# Fitting a minibinder to the surface of B1L550

How does a binder cover a patch of hydrocarbon when charged side chains and exposed backbone lie right beside it? Burying nonpolar surface is generally favorable, but every polar group that loses its water needs a new partner. That is the problem at this site on the target, the protein with UniProt accession B1L550.

Target sequence: MRLPEELLERARDIHSEAPSHRIKLDRVGSFGLKVPVEFKGFLLLAEADVWVSLPEGRRGVDLSRQVEAIYELSNPPKDPFSLCREAAISLLEKLNYADSSGVSIRFDAPLQDGESLKYYGVEISSIASDEIINKIRVEILGMTACPCTAELIRAYKSSEIAATHTQRSLGILEVSTKAEHPDPDKLASIIERAMSSPLRTYTKRPDEGGLVIRSLSNARLAEDVVREMIHLFLEEFGHLPEDTHILAAVRSMESVHMHDIYAERSFSLDEIRKEISSH

Starting minibinder, 119 residues: SLTIRVHVIWYGKEVRIWIYFHGISEEVKEKVLEKLLEEIRKIAEELGVTIEYTIYVYNGEIKVKIYVKGDDPEKLLEAIARIIELAAELAKKLGDPELAKELKERAKEYIERLEKREE

Predicted structure:
Amino acid sequence: MRLPEELLERARDIHSEAPSHRIKLDRVGSFGLKVPVEFKGFLLLAEADVWVSLPEGRRGVDLSRQVEAIYELSNPPKDPFSLCREAAISLLEKLNYADSSGVSIRFDAPLQDGESLKYYGVEISSIASDEIINKIRVEILGMTACPCTAELIRAYKSSEIAATHTQRSLGILEVSTKAEHPDPDKLASIIERAMSSPLRTYTKRPDEGGLVIRSLSNARLAEDVVREMIHLFLEEFGHLPEDTHILAAVRSMESVHMHDIYAERSFSLDEIRKEISSH
Amino acid sequence: SLTIRVHVIWYGKEVRIWIYFHGISEEVKEKVLEKLLEEIRKIAEELGVTIEYTIYVYNGEIKVKIYVKGDDPEKLLEAIARIIELAAELAKKLGDPELAKELKERAKEYIERLEKREE
């Protein structure tokens, strides 16, 4: 059913009125939009959130224009980083009463794993105001091996590494910067290299044995996985602006416990460099 | 009534500056645009930045989209500040000194950022 267009002349424009309570809002948006993206040759289904700020003198946001801002740019599918940034800019253009806008895009990124693929979680965002702040969060599973149990078993056998418990651990890197988004594959690689061993989609028995031996030879506390992630991040991305903010974390699903272990550090680049150089 | 809104979006070596004019009389429109464009050309020449612009006119309302590109962030900061100060000067000449004050304070923030980089 289509209503007569002449009603537009008689109806109030509710969105442009002043509200009863003149309170600004930080984020008014449309969340959970399905968008196609092209990432490293793959066509992926992503989920997006879009929002703008709302000044205290405006009652509502033109929500259809928010959806238009990202959907116009998503066909044909393109690189999610460009889509994210360009949609954030387009939101400010289409909703010119806003002081800021934001776009988040979430997808599972494919990663080559021998002859097959594995996947890791990516969430990117761009916040546009006087400047653009780009944020990326990468989550990937790895294997950790407990060094405490390994040392106890070694002492029992006196001369050999015998065993320890291993478990899946979720590694997290989150970066907020005024520069371009870091490459998510490089962030995922940093996380995997900090673990005792990467996880594989599939292994045959000789390769599985090698994976286990690698993890035992590289046993690490969750705390030391986080420290290694930070060390490797600084080697790869130390050139980013000094006010770049990072969070590095590990959630370890300890195989011998009913609960998880968690370790985390957040910092800016200038902050961590001062900390390291003071030792 | 007169309204001048300025949006600044800085990303990398590129700055987008959008200036919206509402409530300008027909007899002053051309003079405002001529002054704006003249000063923008001087800024580009003096600072060695590339400036492109597009003007949209709808029912007597004007949107000026300015695109600034340069390799030197100090030159970009100075360009932003000077363009916002130009908008402030126009607001004052058009009879809105409070709007001019608001825009001038905003331009001052970019000047303070430039001074911090120079230390």

All structures and outcomes here are computed predictions, judged at the interface rather than measured.

The binder presents a β-sheet to the target's helical Ile89, Leu92 and Glu93, the loop around Asn96, and the strand carrying Ile132. Substitutions are always in the binder, and each variant is compared with the parent sequence, the best design so far.

## The sheet facing the target helix

For binding to the target, is the K65H variant an upgrade or a downgrade?

Prediction: A downgrade. Lys65, on binder strand 4, forms a salt bridge with target Glu93, and with histidine there the binder cannot be placed reliably. Histidine is mostly uncharged at neutral pH, so the missing charge is a plausible cause.

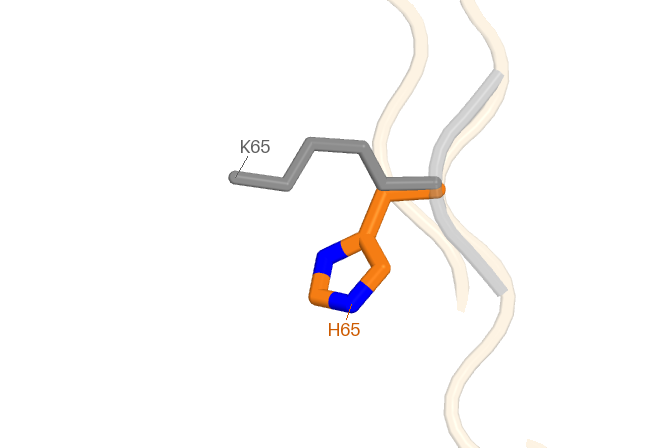
K65H, with the old binder overlaid on the new pose, the old side chain gray and the new one orange; target residues, blue in other close-ups, are too distant to draw. Only one of the repeated predictions is pictured each time, with dashes for its possible hydrogen bonds; some don't hold up in repeat predictions, and the text doesn't count them.

Is the variant combining I9Q and K65Q expected to bind more strongly?

Prediction: No, it appears to bind more weakly. Ile9, on binder strand 1, nestles among target Ile89, Leu92 and Ile132. The glutamines put a polar amide at that greasy position and remove the charge facing Glu93, and no dependable binding arrangement emerges. Either substitution could be responsible.

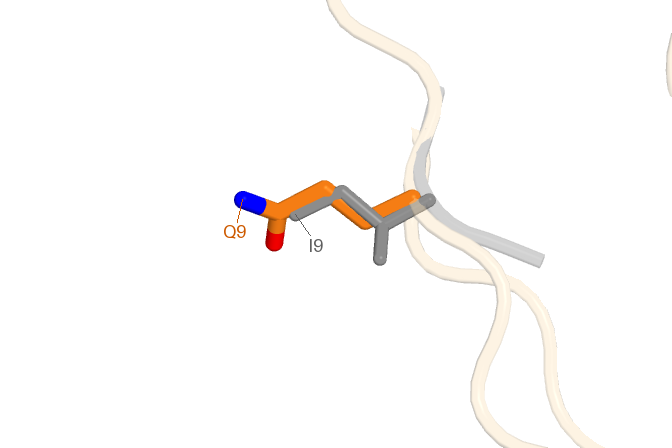
I9Q, with the old binder overlaid on the new pose and no target residue near enough to draw.

Should R16W together with K65R strengthen or weaken binding?

Prediction: The pair is expected to strengthen it, and this variant becomes the parent sequence. On binder strand 2, Trp16 rests against target Ile89, as arginine does before the substitution. Binder Arg65 keeps the salt bridge to target Glu93 and also lies against it, while binder Tyr20 gains a hydrogen bond to its backbone. A broader nonpolar face and a closer-fitting cation may both help.

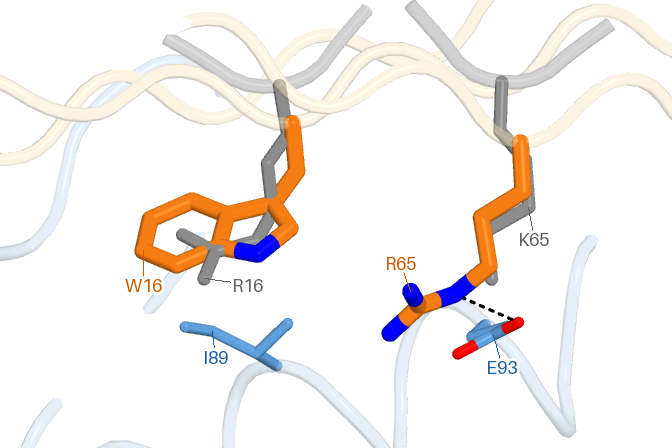
R16W and K65R with target Ile89 and Glu93.

How does I9F compare with the parent sequence?

Prediction: It probably underperforms by a wide margin. Isoleucine's fit among target Ile89, Leu92 and Ile132 gives way to an uncertain placement of the whole binder. Phenylalanine is also hydrophobic, so its size or shape is the likely difficulty.

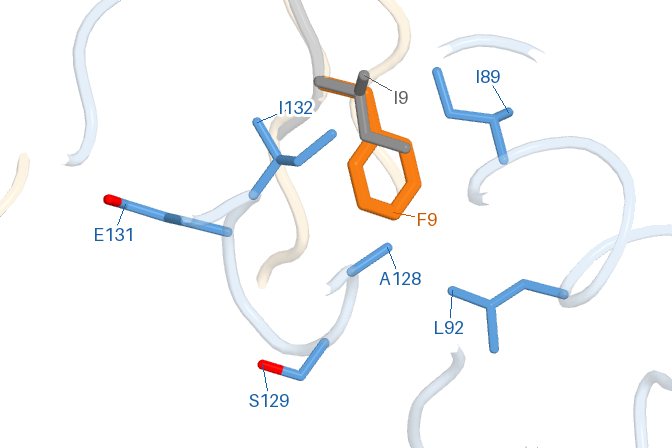
I9F, with the old binder overlaid on the new pose, near target Ile89, Leu92, Glu131 and Ile132.

## The helix end and the Asn96 loop

Is the variant with Y20H and R65H an improvement or a regression?

Prediction: A regression. Binder His20 hydrogen-bonds to target Asn96, giving up tyrosine's bond to the Glu93 backbone. Binder His65 still reaches Glu93, but with a hydrogen bond in place of a salt bridge, and binder His7 loses hold of Asn96. This fits a preference for positive charge at position 65, though the two effects cannot be separated.

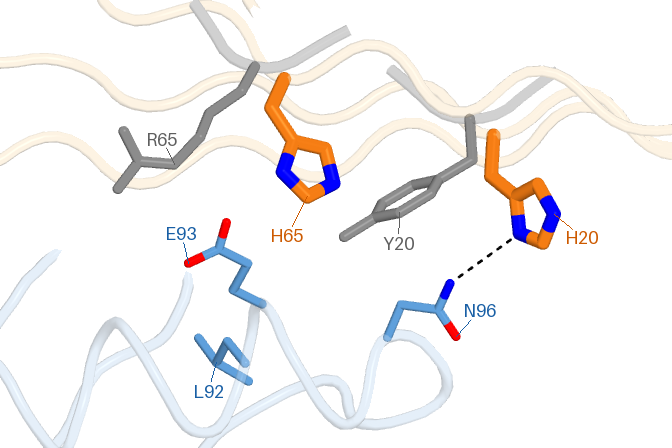
Y20H and R65H with target Leu92, Glu93 and Asn96.

Is H7V an upgrade or a downgrade for binding?

Prediction: A large downgrade. His7, on binder strand 1, touches target Asn96 and hydrogen-bonds to its backbone. Valine's short side chain cannot make that bond, which may explain why no convincing complex is modelled.

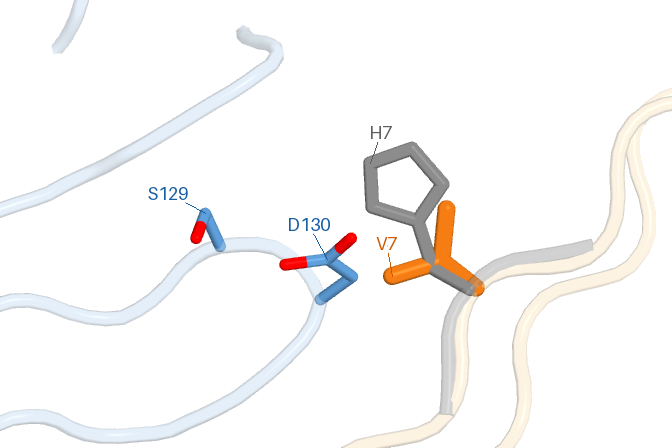
H7V, with the old binder overlaid on the new pose, near target Ser129 and Asp130.

Is the variant carrying H7K and Y20T predicted to bind more strongly?

Prediction: No, it appears comparable, and the parent sequence stays. Binder Lys7 hydrogen-bonds to the backbone of target Leu92 and Ala98 as well as Asn96. However, the small Thr20 has no lasting contact where tyrosine meets target Glu93 and Asn96, and binder Lys63 loses its salt bridge to Glu93. Gains and losses may cancel.

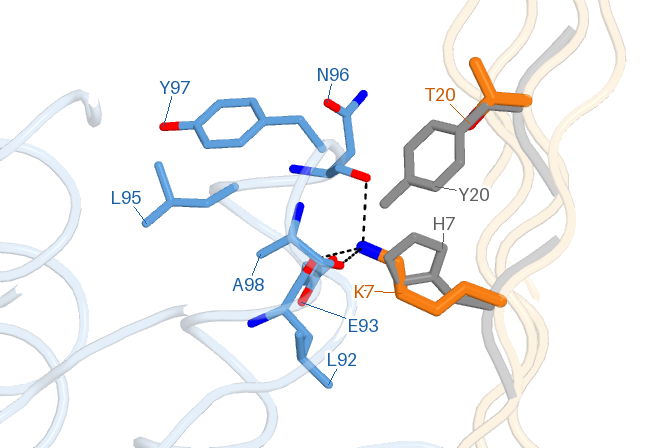
H7K and Y20T with target Leu92, Glu93, Asn96 and Ala98.

Do H7R and K63R together strengthen or weaken binding?

Prediction: They are expected to strengthen it, and both are carried forward. Binder Arg7 keeps the hydrogen bond to the target's Asn96 backbone, adds one to the Ala98 backbone and leans on Leu92. On binder strand 4, Arg63 exchanges lysine's salt bridge with Glu93 for a bond to its backbone. Arginine's long reach and hydrogen-bond donors plausibly suit these exposed carbonyls.

Elsewhere, binder Tyr56, Tyr58 and Glu61 gain hydrogen bonds to target Glu93, Arg65 and Asn96, respectively. Neither substitution can claim the result alone.

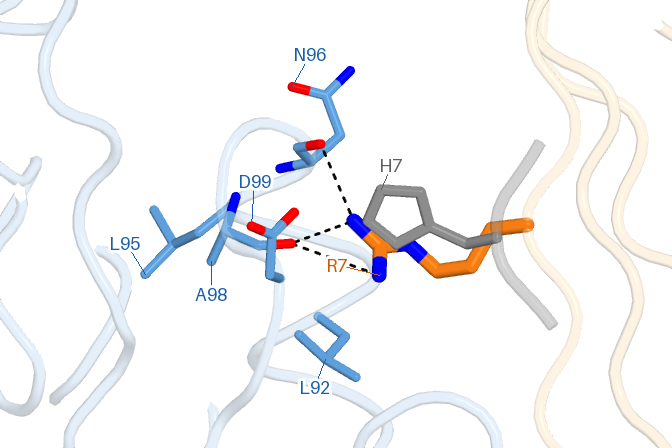
H7R with target Leu92, Leu95, Asn96, Ala98 and Asp99.

How does R7V fare against this new parent sequence?

Prediction: It probably falls far short. Valine cannot reproduce arginine's bonds to the backbone of target Asn96 and Ala98, and the binder's position becomes uncertain. Valine does poorly in place of either histidine or arginine, suggesting that this position needs a hydrogen-bond donor.

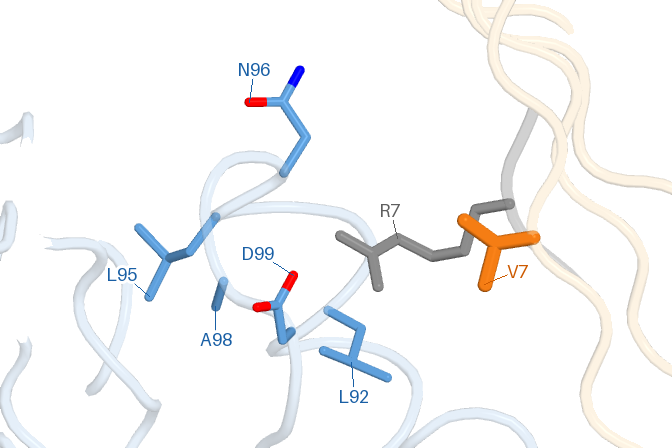
R7V with target Leu92, Leu95, Asn96, Ala98 and Asp99.

## The strand edge and the Ile89 patch

In terms of binding, is Y11L an improvement or a regression?

Prediction: A large regression. Tyr11, on binder strand 1, lies against target Arg85 and Ile132 and hydrogen-bonds to Asn134. Leucine keeps Ile132 and picks up target Ala179, but loses Arg85 and Asn134. This partly polar corner seems to suit a ring with a hydroxyl better than plain hydrocarbon.

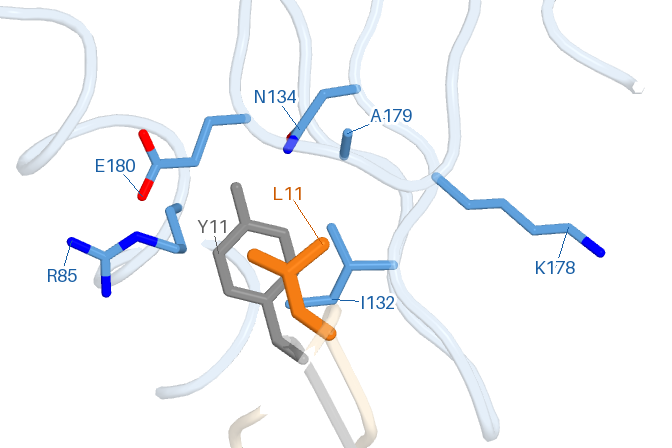
Y11L with target Arg85, Ile132, Asn134 and Lys178 through Glu180.

Is the variant pairing W10I with W18F an upgrade or a downgrade?

Prediction: A large upgrade, and it becomes the parent sequence. On binder strand 1, Ile10 keeps tryptophan's backbone-to-backbone hydrogen bond with target Asp130. On strand 2, Phe18 still covers target Ile89 and Glu93, though without tryptophan's hydrogen bond to the latter.

Binder Arg7 and Tyr20 gain bonds to the backbone of target Leu92 and Glu93, respectively. Smaller side chains may let the sheet settle better, but the contacts explain neither the size of the gain nor which substitution supplies it.

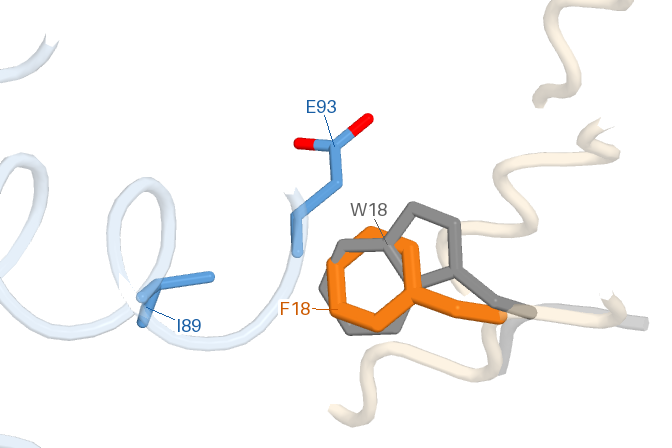
W18F with target Ile89 and Glu93.

## Around target Glu93

Is the variant with F18R and Y56H expected to bind more strongly?

Prediction: No, it appears to bind far more weakly. Binder Arg18 gains a salt bridge to target Glu93 but gives up phenylalanine's packing against Ile89 and Glu93. On binder strand 3, His56 loses tyrosine's hydrogen bond to Glu93. Binder Ile9 also parts from target Leu92, and binder Ile10 from target Asp130. The new charge pair apparently cannot repay these combined losses.

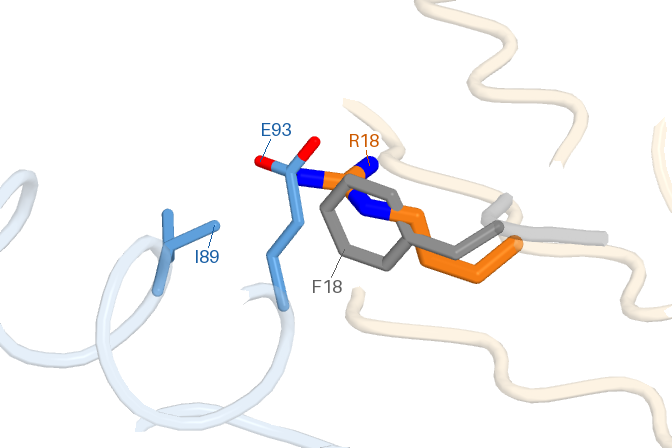
F18R with target Ile89 and Glu93.

Should R63S strengthen or weaken binding?

Prediction: It is expected to weaken it. Binder Arg63 now hydrogen-bonds to the backbone of target Glu93 and Lys94, whereas serine only grazes Glu93. Serine can donate a hydrogen bond too, but is probably too short to do so here.

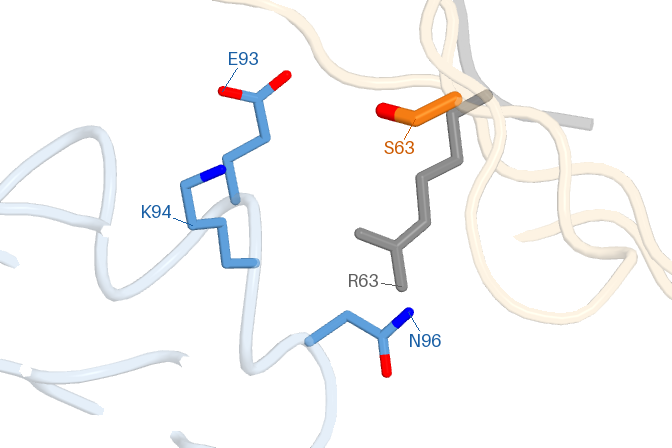
R63S with target Glu93, Lys94 and Asn96.

How does R65E measure up to the parent sequence?

Prediction: It probably underperforms severely. Binder Arg65 lies against target Glu93 in a salt bridge, and glutamate replaces this with neighboring negative charges. Lost attraction and added repulsion are the likely reasons.

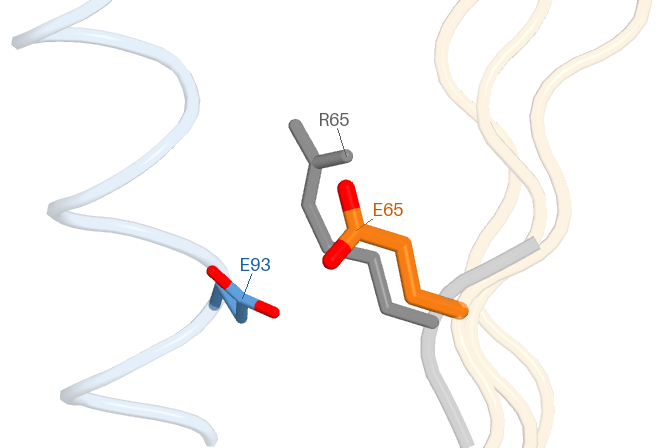
R65E with target Glu93.

## The whole interface

The best design overall is the variant that adds W10I and W18F to R16W, K65R, H7R and K63R. It is predicted to bind far better than the starting design, and its interface is modelled with confidence.

Final sequence: SLTIRVRVIIYGKEVWIFIYFHGISEEVKEKVLEKLLEEIRKIAEELGVTIEYTIYVYNGEIRVRIYVKGDDPEKLLEAIARIIELAAELAKKLGDPELAKELKERAKEYIERLEKREE

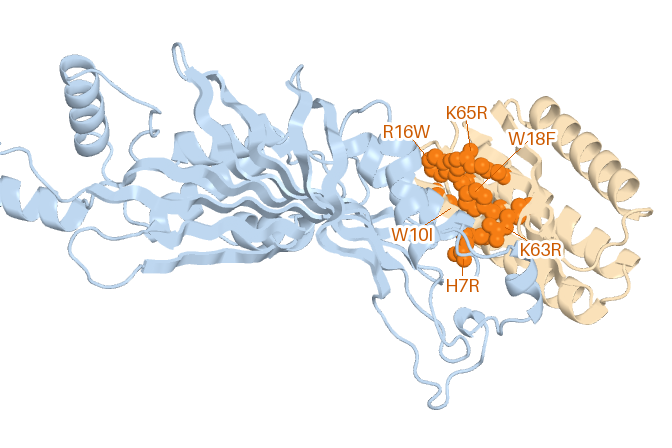
The final complex, with the target pale blue, the binder pale orange and side chains that differ from the start as orange spheres.

What, then, does this target want? At the nonpolar center, the predictions favor binder Ile9 against target Ile89, Leu92 and Ile132, with Trp16 and Phe18 alongside. At the edge, they favor binder Tyr11 reaching target Arg85 and Asn134, next to Ile10, whose backbone pairs with target Asp130. The support for Ile10, Trp16 and Phe18 comes only from paired substitutions.

Around the polar rim, the predictions favor long hydrogen-bond donors at binder positions 7 and 63, where arginines meet the target backbone, and a positive side chain at position 65 opposite target Glu93. They argue against short side chains at 7 or 63, a bulky ring at 9, leucine at 11, and a neutral or especially an acidic residue at 65. More tentatively, they also discourage trading nonpolar packing at 18 for another salt bridge.